# Tuning a minibinder against a Desulfovibrio DUF1850 protein

The starting design was a three-helix, 71-residue minibinder set against a DUF1850 domain-containing protein from Desulfovibrio. All structures and binding changes here were predicted by computer, never measured.

Target: MRRGLKCLCRLFCAVLALSLQTAPVSASPVAPTGEAVPVLRLRVTDAGGQTRILLPLGNGSTFAIRYIHSVARTPVEDWFAVNDNCLYLEKTVYQDFGAGLPHMPEGGQRMTTAGGHVIISGFHRALPRFDLRVGRIARHTLILPDAGGWREVPLDRVAPPGSALTFRMDDGR

Starting binder: MNEEEYEALFKIIYSIMKELKELMKEEGKKATKAQYLMYVQYNFRKSGILLYYEDIEGIFEKALKKVEEEE

Computed backbone of the complex, before any changes:
Amino acid sequence: MRRGLKCLCRLFCAVLALSLQTAPVSASPVAPTGEAVPVLRLRVTDAGGQTRILLPLGNGSTFAIRYIHSVARTPVEDWFAVNDNCLYLEKTVYQDFGAGLPHMPEGGQRMTTAGGHVIISGFHRALPRFDLRVGRIARHTLILPDAGGWREVPLDRVAPPGSALTFRMDDGR
Amino acid sequence: MNEEEYEALFKIIYSIMKELKELMKEEGKKATKAQYLMYVQYNFRKSGILLYYEDIEGIFEKALKKVEEEE
Repeated sequence: MRRGLKCLCRLFCAVLALSLQTAPVSASPVAPTGEAVPVLRLRVTDAGGQTRILLPLGNGSTFAIRYIHSVARTPVEDWFAVNDNCLYLEKTVYQDFGAGLPHMPEGGQRMTTAGGHVIISGFHRALPRFDLRVGRIARHTLILPDAGGWREVPLDRVAPPGSALTFRMDDGR
Repeated sequence: MNEEEYEALFKIIYSIMKELKELMKEEGKKATKAQYLMYVQYNFRKSGILLYYEDIEGIFEKALKKVEEEE
């Protein structure tokens, strides 16, 4: 497992580099006169480098991606936190499939079963970016904080199904 | 994805699935397809790699078929 995981990290770095060879965003925004405070935003870009979503979202914020598990056909939620100008995967919530998973042999991660759900958490690892291919059937939905609760943004209304989207925090520099 | 990257990813996913099969067998249980996907995703996420089924569908199905055909 551990040797395979190291190979996987190298492999995915190469694969991600290939899928993300778009022209860099070379122009820095011109700062307004007298302004020095950048606004932290969630940036979602397509494979061509076009920004599809750009939302103010500060450190301490959370959001989720909800979708239908393509195998179990049940809801899944990936919850993210924004800290230190970066994304963190905070937890994933699955429907309980009867037995859950066996014990976790590595420390730091937790798996709990509560109220018919399996919750996996404790990753404690920054995600400088992550990719998501918009599903035709999975109904990937971005769930964002809002004043009275939250709001939902179906990702198939952001980009056509099959599109690759890249999520990252953007501090305006 | 080129063929070398595909084969490497397949081997890793297959290895992860074999691990779950053995862990569940030790508990007198049989893993479901959903548990295999959950375990594959869990192992990638531990390394800071977030995968969705749509990114690995063909590789996942091929690896699962192979794991399920073994005694």

Binder helix 1 rested on the target's Pro102 loop. Helix 2 made the broadest contact, placing Met38 and Tyr42 against hydrophobic target residues and Arg45 in a salt bridge with target Asp78. The following loop and helix 3 reached target Phe80, Tyr67 and Arg133. Replacements below are always in the binder, and the partners they touch belong to the target.

## Design 1

Leu9Met changed a helix 1 residue with no steady contact, and Leu50Ile a loop residue lying against Phe80 and Phe130. Summary for the pair: a predicted neutral change, so the starting design remained the current lead. Ile50 added Leu89 and Leu127, suggesting that this greasy patch accepts either isomer.

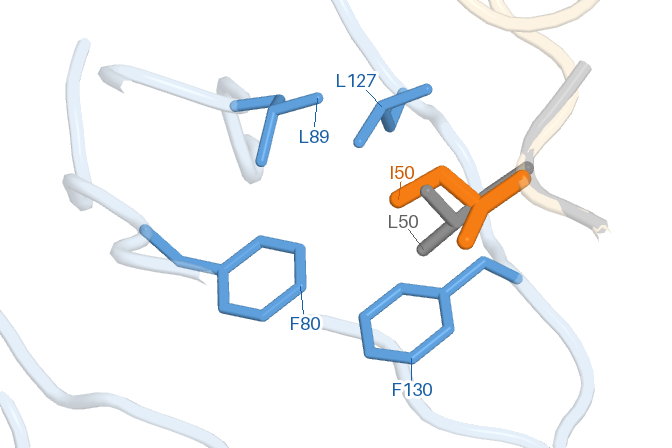
Leu50Ile by target Phe80, Leu89, Leu127 and Phe130, with the old side chain gray, the new one orange and target residues blue. The close-ups each come from a single predicted structure, whose polar contacts are dashed; the text counts only contacts that most of the models share.

## Design 2

Met38Ala and Tyr42Leu altered helix 2, where Met38 touched Tyr94, Phe97, Leu101 and Ile120, and Tyr42 touched Met104, Gln109, Ile120 and Phe123. This variant was predicted to bind worse and was dropped. Ala38 lost Ile120, while Leu42 lost Met104 and Gln109. Shrinking both neighbors probably left the surface underfilled.

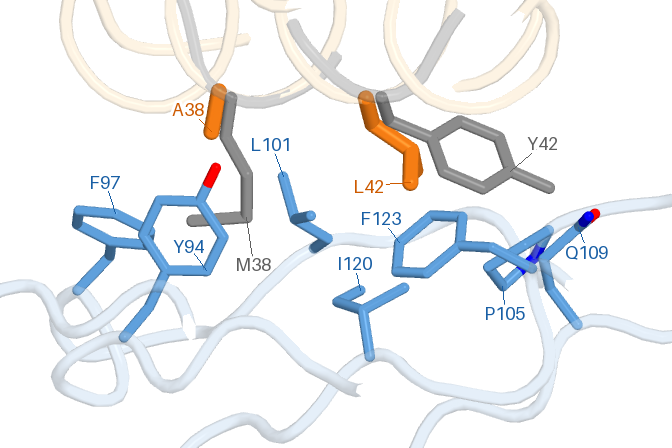
Tyr42Leu and Met38Ala near target Tyr94, Phe97, Ile120 and Phe123.

## Design 3

Glu27Lys, Ser47Gln and Ile49Thr came together. Glu27 in helix 1 had rested on Pro102, Ser47 in helix 2 grazed Arg125, and loop residue Ile49 had no steady partner. The trio on the target: a predicted improvement, and the new lead. Gln47 made a backbone hydrogen bond to Arg125, which may have steadied the helix end. Lys27 and Thr49 made only glancing contacts.

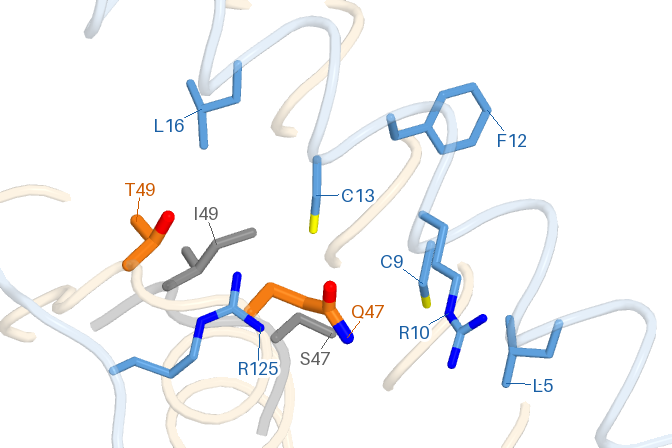
Ser47Gln and Ile49Thr with target Arg125, Cys13 and Leu16.

## Design 4

Next came Tyr42Leu, Arg45Lys and Leu51Ile. Tyr42 lay against Gln109, Ile120 and Phe123, Arg45 bonded to Asp78 and Thr92, and loop residue Leu51 had no steady contact. Taken together, they appeared to disfavor predicted binding and were discarded. Lys45 kept both bonds and added Tyr94, but Leu42 left Gln109 and Phe123, and binder Tyr52 lost some packing. Those losses may have outweighed the gains.

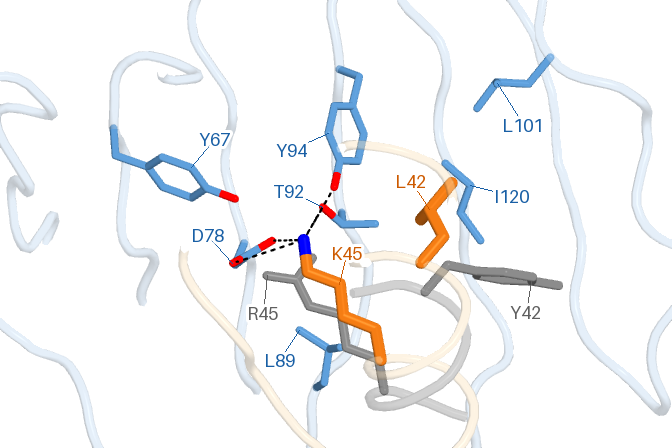
Arg45Lys and Tyr42Leu near target Asp78, Thr92, Tyr94 and Ile120.

## Design 5

Glu5Leu changed a non-contacting helix 1 residue. Tyr52Leu removed a loop ring that touched Tyr67, Phe130 and Leu132 and hydrogen-bonded to Asp78. With both applied, predicted binding went down sharply, and the current lead stood. Leu5 reached Phe12, but Leu52 retained only Leu132. Losing the tyrosine's contacts with little in exchange was the likely cost.

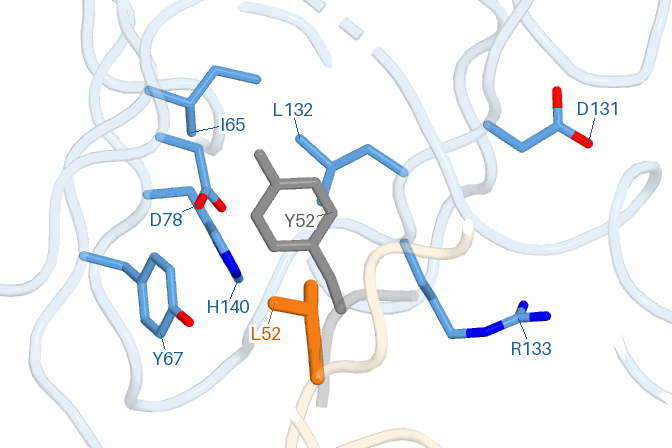
Tyr52Leu near target Tyr67, Asp78 and Leu132.

## Design 6

Leu23Lys, Arg45Lys and Gln47Ala replaced residues that engaged Pro102, Asp78 and Arg125, respectively. Summary for the three: computed to be neutral, and not kept. Lys23 formed a salt bridge with Glu106 and Lys45 added a hydrogen bond to Tyr94, while Ala47 lost Arg125. Gains and losses perhaps canceled.

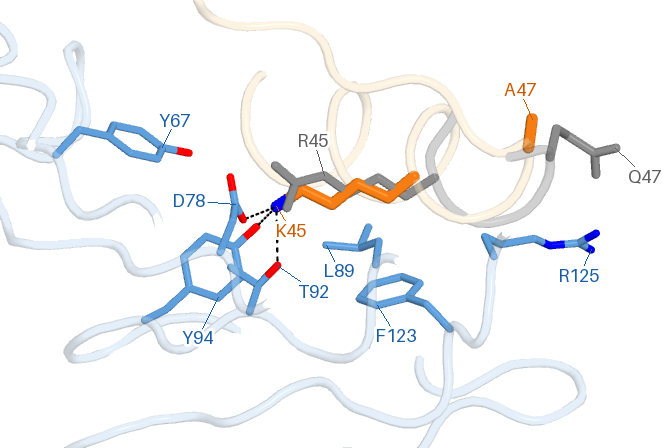
Arg45Lys and Gln47Ala with target Asp78, Tyr94 and Arg125.

## Design 7

Lys46Leu changed a helix 2 residue lying on Gln109 and Phe123. Tyr52Thr took away the ring contacting Tyr67, Asp78, Phe130 and Leu132. Here's the deal: this variant was predicted to bind better, and it became the current lead.

The binder shifted. Leu46 met Glu106 and Phe123 and made a backbone hydrogen bond to Arg125, while Thr52 sat against Tyr67 and Ala138. Unlike in design 5, losing the ring came with a new fit, which may have compensated. Either replacement could have driven it.

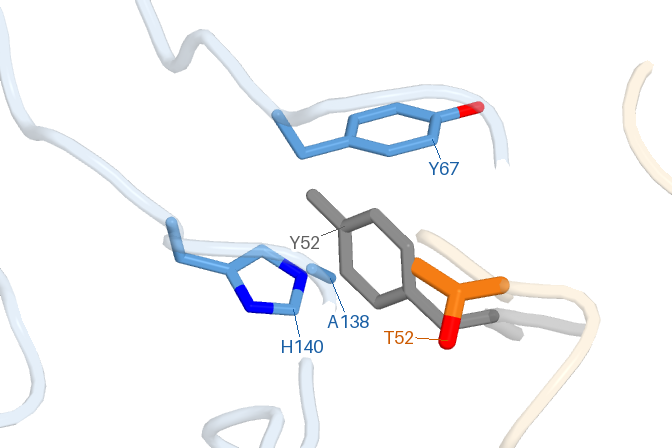
Tyr52Thr near target Tyr67, Ala138 and His140, with the old binder laid onto the new pose.

## Design 8

Phe44Tyr and Arg45Lys were neighbors in helix 2. Phe44 had no steady partner, while Arg45 touched Leu89 and Thr92 and paired with Asp78. The pair on the target: a probable improvement in the model, so both were carried forward.

Lys45 kept the salt bridge and hydrogen-bonded to Tyr67, Thr92 and Tyr94, whereas Tyr44 stayed out of contact. Lysine's compact charged tip plausibly suited this ring of hydroxyls. It brought no net gain in designs 4 and 6, so context apparently mattered.

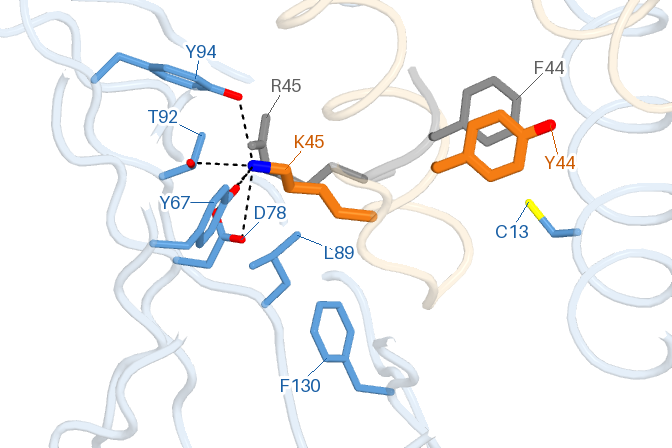
Arg45Lys and Phe44Tyr with target Tyr67, Asp78, Thr92 and Tyr94.

## Design 9

Glu5Ser and Ser15Thr changed non-contacting helix 1 positions, and Lys45Leu removed the amine bonded to Asp78 and the three hydroxyls. As a set, they appeared to weaken modelled binding and were left behind. Thr15 touched Met1. Leu45 still filled space but formed none of lysine's bonds, probably leaving polar target groups unsatisfied.

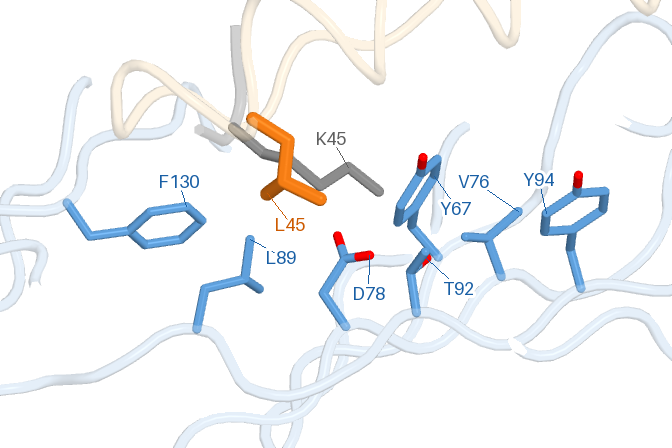
Lys45Leu among target Tyr67, Asp78, Thr92 and Tyr94.

## Design 10

Tyr42Leu and Leu51Ile returned, joined by Asn43His in helix 2. Tyr42 now touched Pro105, Ile120 and Phe123, Asn43 brushed Arg2, and Leu51 had no steady contact. With these applied, predicted binding went up, giving a new lead.

The binder moved again. Leu42 contacted Met104, Pro105 and Ile120, Ile51 reached Leu8, and His43 joined binder Tyr39 and Leu46 around Pro105. Leu42 had featured in two setbacks, so its fit probably depended on the new pose and neighbors.

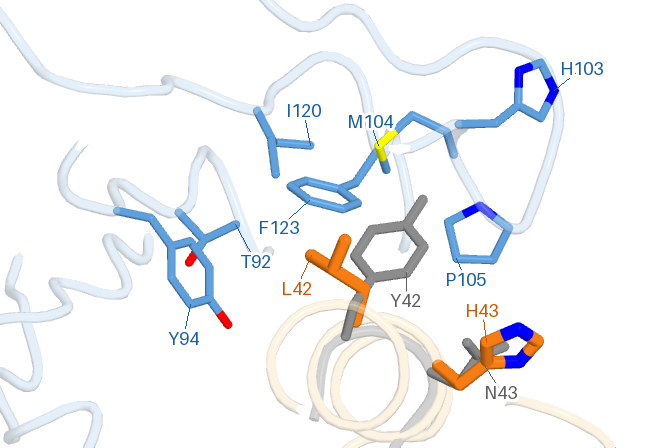
Tyr42Leu and Asn43His near target Met104, Pro105 and Ile120.

## Design 11

Met1Gln changed the free N-terminus, Lys33Phe a helix 2 residue on Val71, and Thr49Met a loop residue grazing Leu8 and Asp131. Summary for this set: a predicted setback, not adopted. The new side chains gained little, while binder Ala34 lost its backbone bond to His69 and Ile51 left Leu8. Extra bulk may have disturbed both spots.

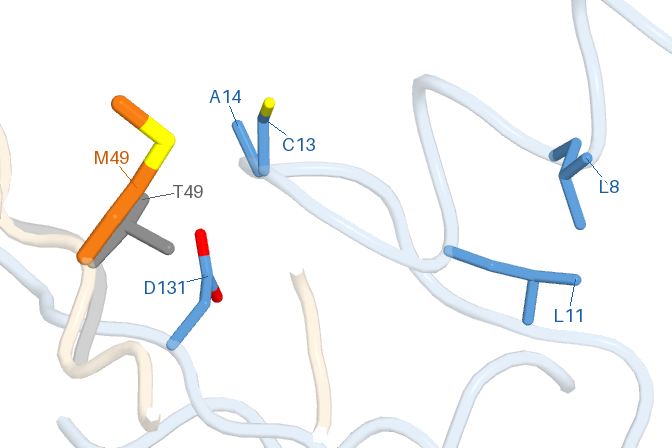
Thr49Met near target Leu8, Cys13 and Asp131.

## Design 12

Leu46Arg was paired with Glu54Tyr in helix 3. Leu46 lay against Pro105, Glu106 and Phe123, and Glu54 hydrogen-bonded to the backbone of Arg136, Ile137 and Ala138. This variant was expected to bind far worse and was rejected. Arg46 bonded to Gln109 but left Pro105, as did binder Leu42 and His43. Tyr54 merely touched Arg133. Carboxylates suit backbone NH groups, so both losses probably hurt.

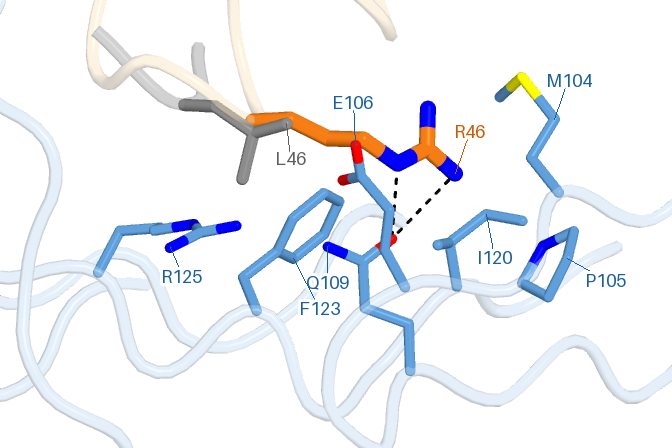
Leu46Arg near target Pro105, Gln109 and Phe123.

## Design 13

Tyr6Glu and Met17Ala in helix 1, plus C-terminal Glu71Leu, changed residues without steady target contacts. The trio on the target: a probable wash by prediction, leaving the current lead in place. None of the new residues engaged the target either, which likely explained the indifference.

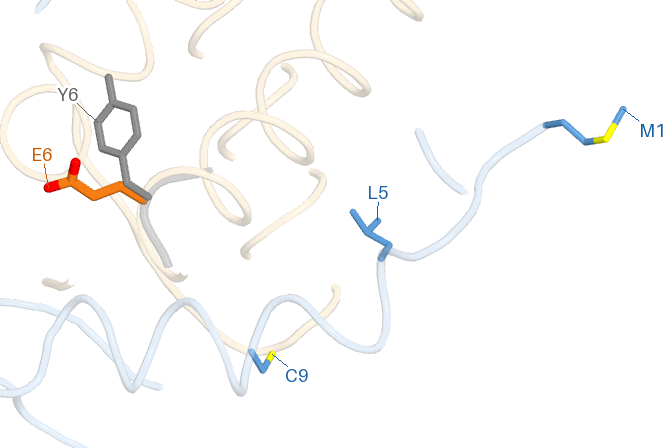
Tyr6Glu with target Met1, Leu5 and Cys9.

## Design 14

Lys45Arg and Leu46Lys restored two starting residues, alongside Gly58Ser at a non-contacting helix 3 position. Lys45 had held Asp78 and three hydroxyls, and Leu46 had covered Pro105. Together, they appeared to disfavor computed binding strongly and were dropped. Arg45 kept Asp78 and Tyr67 but made no hydrogen bonds to Thr92 or Tyr94. Lys46 left Pro105 for Gln109, echoing design 12 and suggesting that long cations fit poorly there.

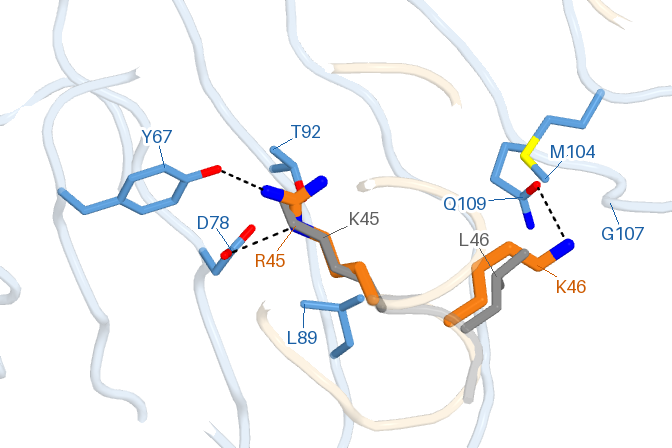
Lys45Arg and Leu46Lys with target Asp78, Thr92, Met104 and Gln109.

## Design 15

Lys33Ala and Gln35Leu changed early helix 2 residues resting on Val71 and Phe97, respectively. With both applied, predicted binding fell steeply, so the current lead held. Ala33 scarcely reached Val71, Leu35 moved to Ala99 and Pro102, and the binder shifted, pulling its Tyr39 off Pro105. The original pair may have helped hold the helix in position.

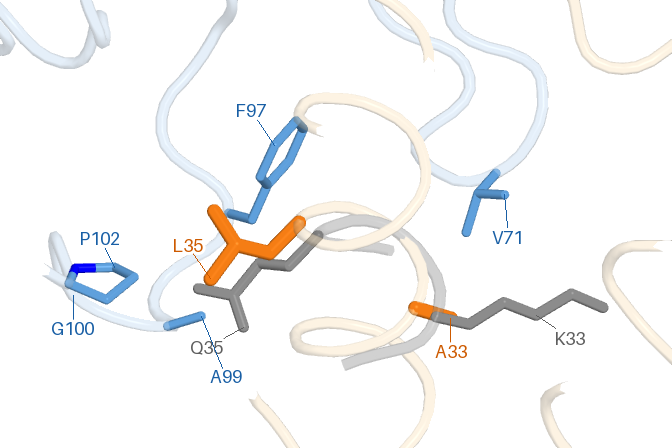
Gln35Leu and Lys33Ala near target Val71, Phe97, Ala99 and Pro102.

## The best design

Design 10 was best overall, with a confidently modelled interface and far better predicted binding than the start. It carried Glu27Lys, Tyr42Leu, Asn43His, Phe44Tyr, Arg45Lys, Lys46Leu, Ser47Gln, Ile49Thr, Leu51Ile and Tyr52Thr.

Final binder: MNEEEYEALFKIIYSIMKELKELMKEKGKKATKAQYLMYVQLHYKLQGTLITYEDIEGIFEKALKKVEEEE

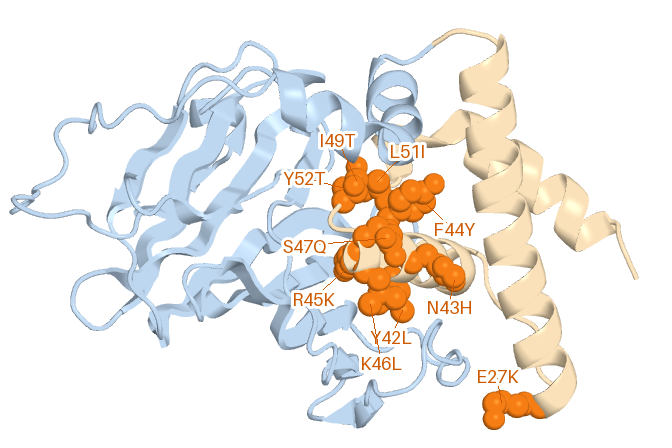
The final complex, with the target pale blue, the binder pale orange and side chains that differ from the start as orange spheres.

## What this target wants

Replacements always came in groups, so single-position preferences remain inferences. The predictions favored a helix 2 with lysine at binder position 45, serving target Asp78, Tyr67, Thr92 and Tyr94. They also favored nonpolar cover around that site: binder Met38 on target Tyr94 and Phe97, and binder Leu42, His43 and Leu46 around target Pro105.

Beyond the helix, they favored an aliphatic residue at binder position 50 against target Phe80 and Phe130, and Glu54 to engage the target's 136–138 backbone. Positions 42 and 52 depended on context, with the smaller Leu42 and Thr52 succeeding only alongside a shifted pose.

The predictions argued against leucine at binder position 45 or 52, long cations at 46 in the final pose, tyrosine at 54, shrinking 38 and 42 together, and replacing Lys33 and Gln35 with nonpolar residues.